User: The target is a bacterial VOC family protein.

Target sequence: MLTISHIDHIVLTVRDIPVTLEFYARVLGMYAIQFNGKDGMKRVALTFGSQKINLHESGKEIKPSAENVIPGSVDLCLITEIELGQAMDYVRGCNVEIIDGPVERTGATGKLLSFYIRDPDLNLIEIANQI

Starting nanobody, numbered sequentially along the chain: QVQLVESGGGSVQAGGSLRLSCAASGQTSDLLIVGWFRQAPGKEREGVAALFPLFGRTYYADSVKGRFTVSLDNAKNTVYLQMNSLKPEDTALYYCAAGVLLRVGVLPPGSYAYWGQGTQVTVSA

The predicted pose of the binder on its target:
Amino acid sequence: MLTISHIDHIVLTVRDIPVTLEFYARVLGMYAIQFNGKDGMKRVALTFGSQKINLHESGKEIKPSAENVIPGSVDLCLITEIELGQAMDYVRGCNVEIIDGPVERTGATGKLLSFYIRDPDLNLIEIANQI
Amino acid sequence: QVQLVESGGGSVQAGGSLRLSCAASGQTSDLLIVGWFRQAPGKEREGVAALFPLFGRTYYADSVKGRFTVSLDNAKNTVYLQMNSLKPEDTALYYCAAGVLLRVGVLPPGSYAYWGQGTQVTVSA
Repeated sequence: MLTISHIDHIVLTVRDIPVTLEFYARVLGMYAIQFNGKDGMKRVALTFGSQKINLHESGKEIKPSAENVIPGSVDLCLITEIELGQAMDYVRGCNVEIIDGPVERTGATGKLLSFYIRDPDLNLIEIANQI
Repeated sequence: QVQLVESGGGSVQAGGSLRLSCAASGQTSDLLIVGWFRQAPGKEREGVAALFPLFGRTYYADSVKGRFTVSLDNAKNTVYLQMNSLKPEDTALYYCAAGVLLRVGVLPPGSYAYWGQGTQVTVSA
């Protein structure tokens, strides 16, 4: 029987890679990095904790790709160890609108206290503490 | 390892122009971001302009938009800052900086691991 232990990475398709790199680094504290792909071309990713988000530019997707590659179609939840009120204050200081929260949500390992923002492509980003 | 050496600083009257150069050497192919910073006496070091070498995308502080232009010459591994319409408040020590990763945004200094020694720009009234 096949068994999956965890997600290694996801791909986010975006309209403008530098815009996404800047936003995720400044607002979400992720690390933007550059690396060589196996075709010798340079690529970029966002890293945080033991996780990775690879970035693809819309209209220049590397095949094989998802069937419907649409910027703005992603909804994801990110965990922070920063107290949620302080995280919300920081995000507001970045001039990013909080569109909902704080609210309780059900997470993979228990309850979450969450708020929501939009990224540059209007993806839905939930930012949460585990409670 | 990356080394950065600035040049082109000097004194100029308000309304004048200067071009700063930053020669990069070492493992420059790994650089994700390059930028220009400045520090006036009694003030914190602030980001002025930045560029992603891979994408050619540039960023500017609001105080210099429309007056300053950052550019890269890949053949010479040299980053330039063209400063036009200079004002007395542009007087500062200007630094070239570079980083292999980006964490805190493009203009904050925390994303930059490599720094030059700085070149002085003085703008007189």

All structures and binding effects here are computed predictions, not laboratory measurements.

Binder L102, in CDR3, rests against target A25 and A32 and forms a backbone hydrogen bond with A32. Does L102P improve the predicted affinity?

Model: No, predicted affinity drops sharply, and the mutant has no reliable docked position. Proline lacks an amide hydrogen and restricts the backbone, so it probably disrupts the pairing with the target's strand. The starting design remains the current lead.

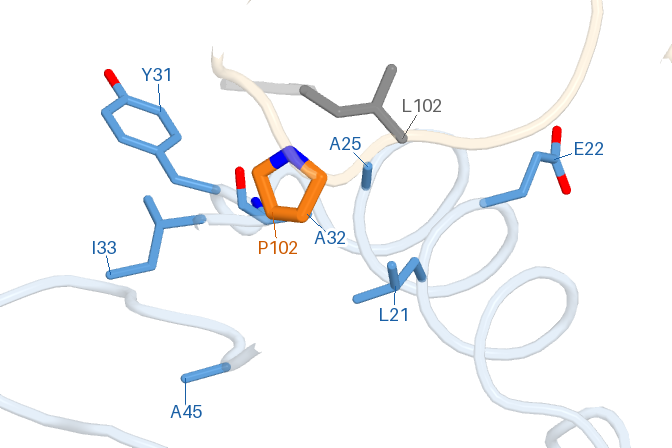
L102P overlaid on the earlier design's pose near target A25 and A32, with the old side chain gray, the new one orange and target residues blue. In every panel, a dashed line is a polar contact in that particular model; the text goes by what most predictions agree on, which may be fewer bonds.

User: Binder L101 only grazes target A32 and I33. Is complex formation favoured or disfavoured by L101G?

Model: Favoured, in the prediction, and this mutant becomes the current lead. G101 just brushes target Y31 and A32, so new contacts don't explain the gain. Glycine may let CDR3 settle more easily against the strand.

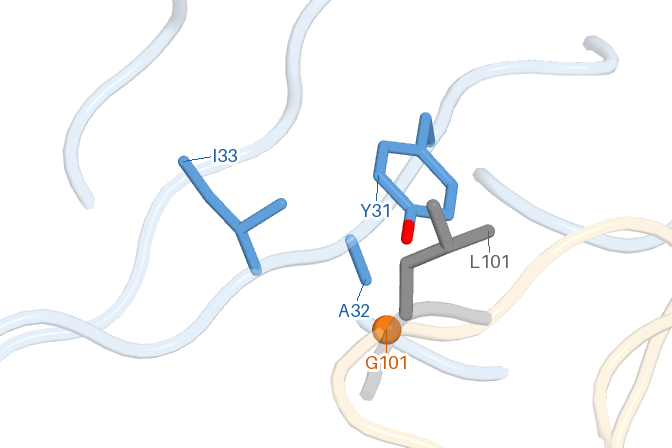
L101G beside target Y31, A32 and I33.

User: Binder L32, in CDR1, lies against target A32 and I33, while F55, in CDR2, covers target I17, P18 and V44. Would L32V/F55M bind any differently from the current lead?

Model: Yes, it is predicted to bind much more weakly, with no dependable pose. A shorter side chain at 32 and a flexible one in place of the ring at 55 could both loosen the hydrophobic packing, but their effects can't be separated.

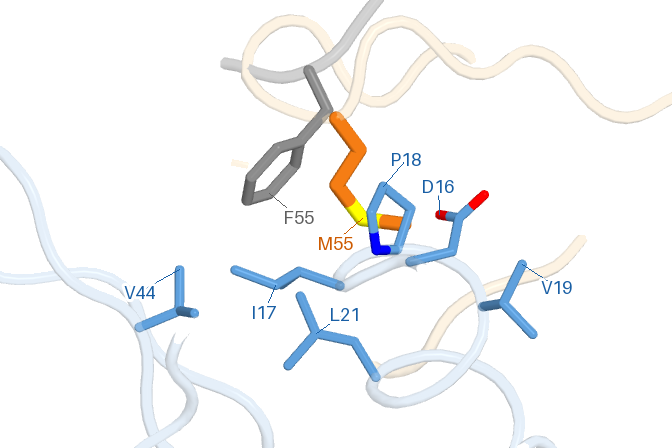
F55M overlaid on the earlier design's pose, near target I17, P18 and V44.

User: Binder Y59, in CDR2, hydrogen-bonds to the backbone of target P18 and leans on E22. Tell me if L32V/Y59G, which also alters the leucine on target A32 and I33, compromises binding.

Model: Yes, predicted binding is badly compromised. V32 now rests on target Q34, and G59 makes no lasting contact. Binder L102 picks up target L21, while V106 leaves E22. Losing the tyrosine's hold on the helix and shortening the leucine are both plausible causes. The current lead stands.

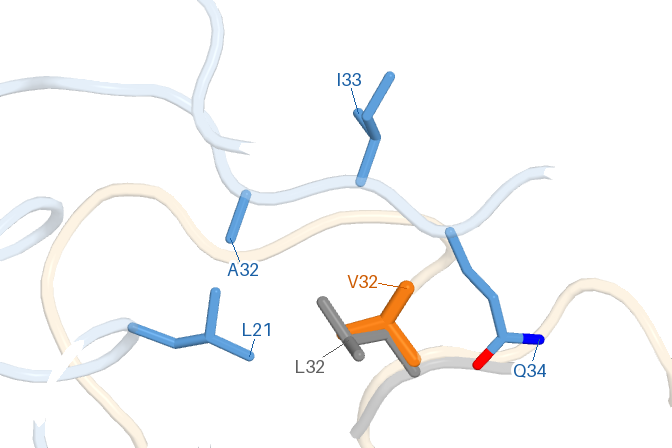
L32V with target L21, A32, I33 and Q34.

User: In CDR3, V104 skims target A25 and R26, and P109 has no consistent contact. Does V104G/P109V improve affinity?

Model: Yes, predicted affinity improves, and both changes enter the current lead. G104 forms a backbone hydrogen bond with target A25, while V109 stays off the interface. Binder R103 gains packing on target G29, and V106 loses E22. Glycine may let the loop approach the end of the helix, though P109V could also help by freeing the backbone.

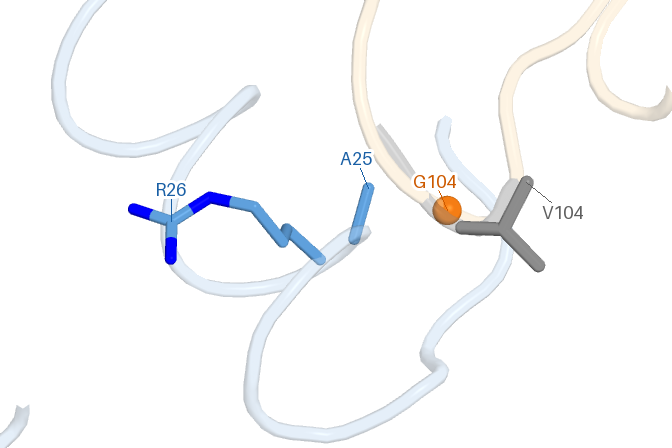
V104G beside target A25 and R26.

User: Binder G101 lightly touches target Y31 and A32. Is complex formation favoured or disfavoured by G101N?

Model: Disfavoured, according to the prediction, so glycine stays. N101 only skims target Y31, A32 and I33. Binder L102 gains packing on target A32 and R103 a hydrogen bond to Y31, so the contacts don't account for the decline. The loop may prefer a shape that glycine adopts more readily.

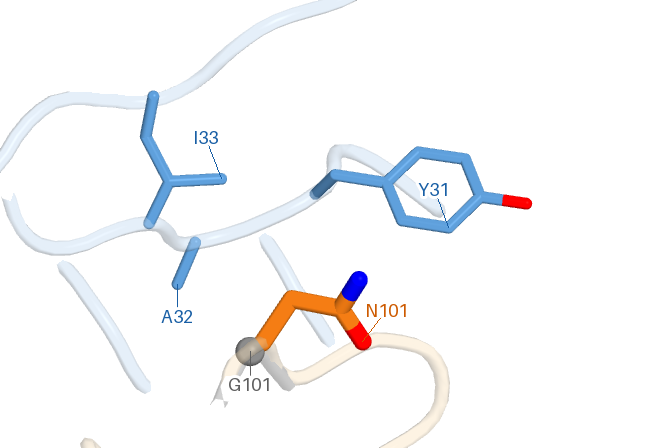
G101N beside target Y31, A32 and I33.

User: Would F55W, replacing the binder's ring on target I17, P18 and V44, bind any differently from the current lead?

Model: No, essentially no differently in the prediction. W55 keeps those partners and adds target L21. Binder L32, R57 and L102 gain packing on target Q34, V19 and L21 respectively, but S29 loses its hydrogen bond to Q34 and R103 lets go of G29. The hydrophobic patch seems to accept a larger aromatic ring without a net benefit. The current lead keeps F55.

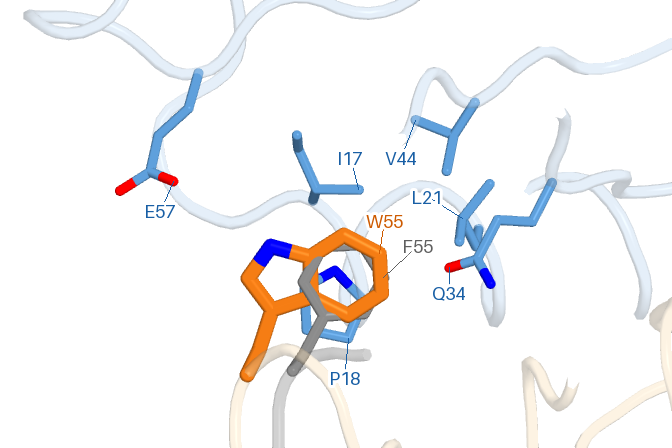
F55W with target I17, P18, L21 and V44.

User: Binder L31, in CDR1, makes only glancing contact with target Q34. Tell me if L31R compromises binding.

Model: Yes, predicted binding is severely compromised, and no trustworthy pose emerges. So faint an original contact doesn't explain this. The leucine may support the shape of CDR1, or a long, charged side chain may be hard to accommodate here.

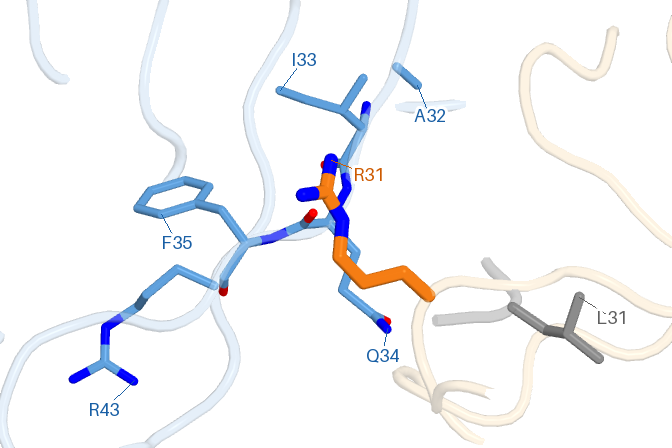
L31R overlaid on the earlier design's pose, near target I33, Q34, F35 and R43.

User: Binder S29, also in CDR1, makes backbone hydrogen bonds with target Q34 and K42. Does S29Q improve affinity?

Model: No, predicted affinity is steady. Q29 makes the same bonds, which suggests they depend little on which of these polar side chains is present. The current lead retains serine.

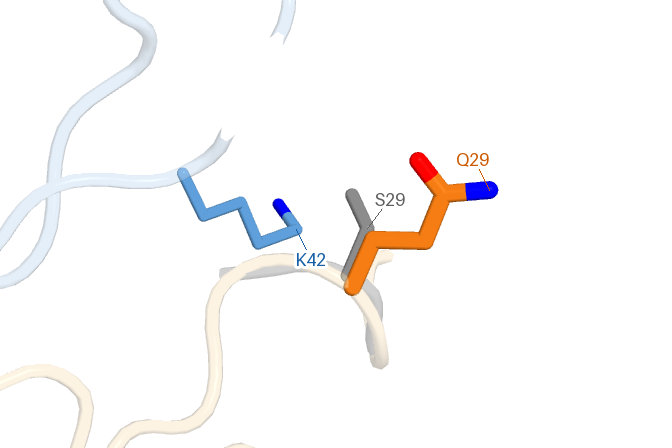
S29Q beside target K42.

User: Is complex formation favoured or disfavoured by F55I, at the binder position covering target I17, P18 and V44?

Model: Strongly disfavoured, in the prediction. I55 holds target I17 and P18 but no longer reaches V44. CDR1 contacts shift, with binder D30, L31 and L32 engaging target Q34 in place of S29, and R103 loses target G29. Being hydrophobic is apparently not enough: isoleucine probably lacks the reach and flat face of phenylalanine or tryptophan.

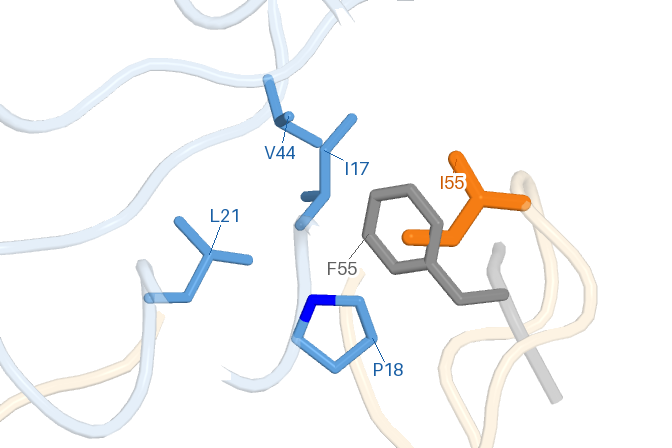
F55I with target I17, P18, L21 and V44.

User: Binder V100, in CDR3, brushes the target strand from Y31 to Q34. Would F55P/V100A, which also replaces the ring on target I17, P18 and V44, bind any differently from the current lead?

Model: Yes, far more weakly, by prediction. P55 touches only target P18, and A100 grazes just I33 and Q34. Binder L31 and L32 again take over target Q34 from S29, R57 packs against D16, and R103 loses its packing on G29. Given F55I, the uncovered hydrophobic patch is a likely cause, although V100A may contribute. Neither change is kept.

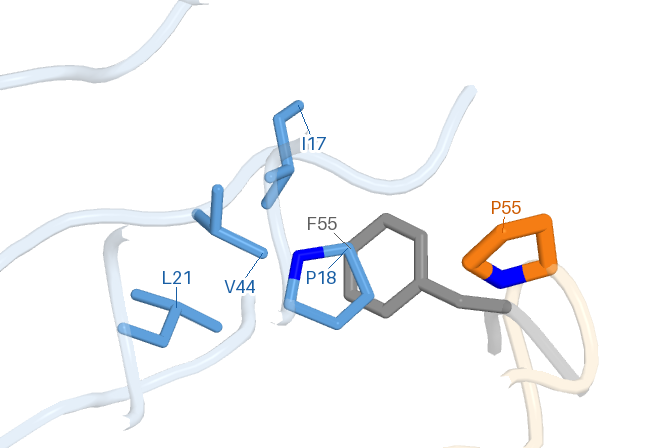
F55P with target I17, P18, L21 and V44.

User: In the current lead, binder L32 sits against target A32, and G99, in CDR3, makes no stable contact. Tell me if L32F/G99A compromises binding.

Model: It doesn't; it strengthens predicted binding, and this mutant becomes the current lead. F32 spreads across target L21, A32, I33, Q34 and V44, while A99 remains out of contact. The ring plausibly fills a largely hydrophobic space between helix and strands, consistent with the poor showing of both mutants carrying the smaller valine. Alanine might also steady CDR3, so the gain can't be assigned to either change alone.

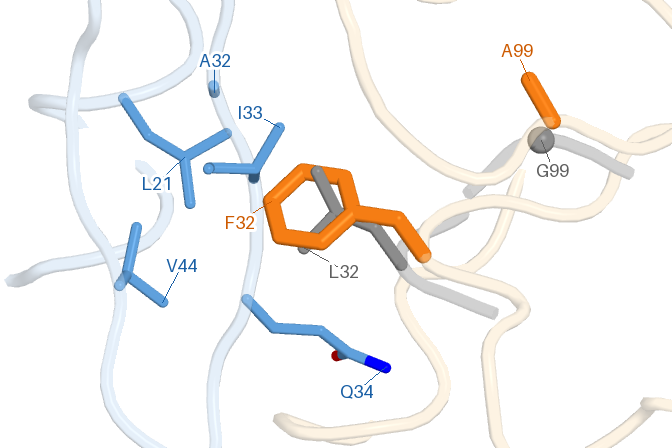
L32F/G99A with target L21, A32, I33, Q34 and V44.

User: Binder L31 now has a backbone hydrogen bond with target Q34. Does L31I improve affinity?

Model: No, predicted affinity holds level, and leucine stays. I31 preserves the bond. Set beside L31R, this suggests that the position accepts a similarly sized hydrophobic residue much better than a long, charged one.

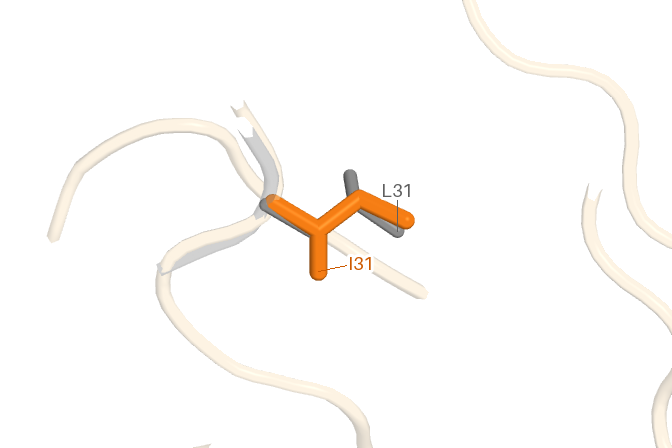
L31I, with no target residue near enough to be drawn.

User: Binder G101 skims target Y31, A32 and I33, while L102 rests on A25 and pairs backbones with A32. Is complex formation favoured or disfavoured by G101T/L102M?

Model: The prediction is that it is disfavoured. T101 packs against target I33, and M102 keeps the backbone bond but trades A25 for packing on L21 and A32. Binder Y59, R103 and V106 gain contacts with target P18, Y31 and E22 respectively, while S29 loses Q34 and F52 loses L21. Giving up glycine may be the cost, as with G101N, but methionine's part is unresolved. The current lead is unchanged.

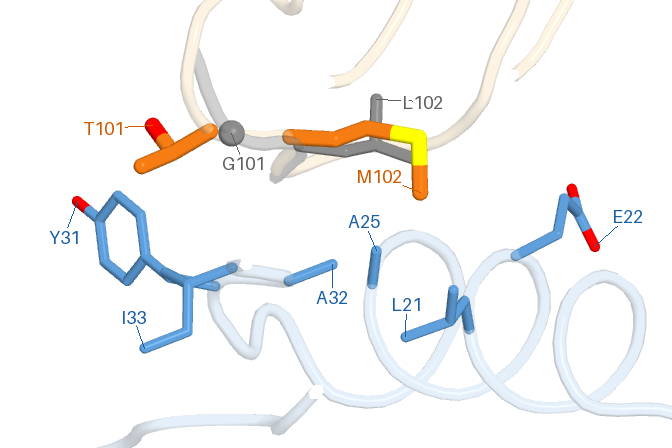
G101T/L102M with target L21, A25, Y31, A32 and I33.

User: Would G101V, at that same lightly touching binder position by target Y31, A32 and I33, bind any differently from the current lead?

Model: Yes, it is expected to bind more weakly. V101 presses on target Y31 and I33. Binder D30 and R103 gain hydrogen bonds to target Q34 and Y31 respectively, but F52 loses L21. Leucine, asparagine and valine all trail glycine here, which suggests that room or backbone freedom matters more than extra contact.

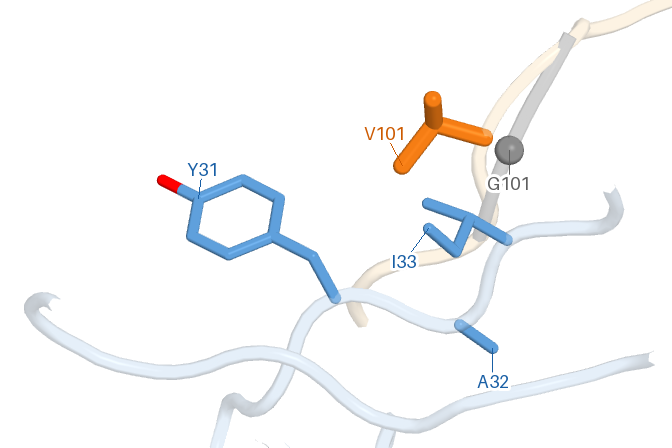
G101V beside target Y31, A32 and I33.

User: Which design is best overall?

Model: The current lead, L32F/G99A/L101G/V104G/P109V. It is predicted to bind far better than the starting nanobody, with a confidently modelled interface.

Its sequence: QVQLVESGGGSVQAGGSLRLSCAASGQTSDLFIVGWFRQAPGKEREGVAALFPLFGRTYYADSVKGRFTVSLDNAKNTVYLQMNSLKPEDTALYYCAAAVGLRGGVLPVGSYAYWGQGTQVTVSA

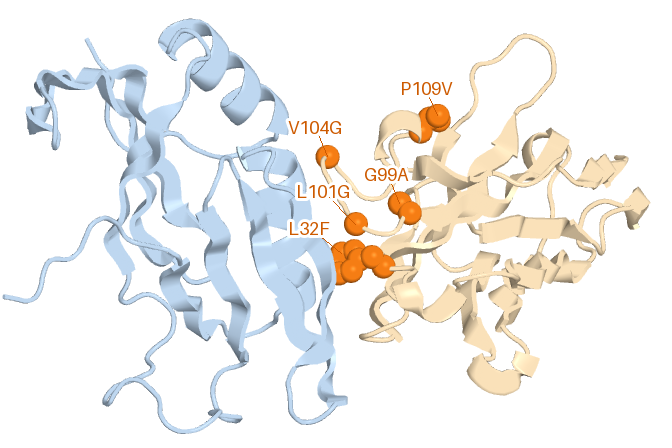
The final complex, with the target pale blue, the binder pale orange and side chains that differ from the start as orange spheres.

User: What does this target want from a binder?

Model: The predictions favour aromatic cover for the hydrophobic surface between its helix and strands. Binder position 55 suits phenylalanine or tryptophan over target I17, P18, L21 and V44. F32 covers the adjoining surface around target A32, though its benefit is seen only together with G99A. Binder F52 adds packing on target P18 and L21, L54 rests on K42, and R57 forms a salt bridge with D16, but none of those is varied.

Backbone hydrogen bonds carry much of the rest: binder S29 and L31 with target Q34, L102 with A32, and G104 with A25, while R103 engages G29 and Y31. The predictions favour glycine at binder 101 and, alongside P109V, at 104. They accept serine or glutamine at 29 and leucine or isoleucine at 31.

They argue against proline at binder 102, arginine at 31, a side chain at 101 and a non-aromatic residue at 55. Valine at 32 and glycine at 59 also look risky, though each appears only in combination with another change.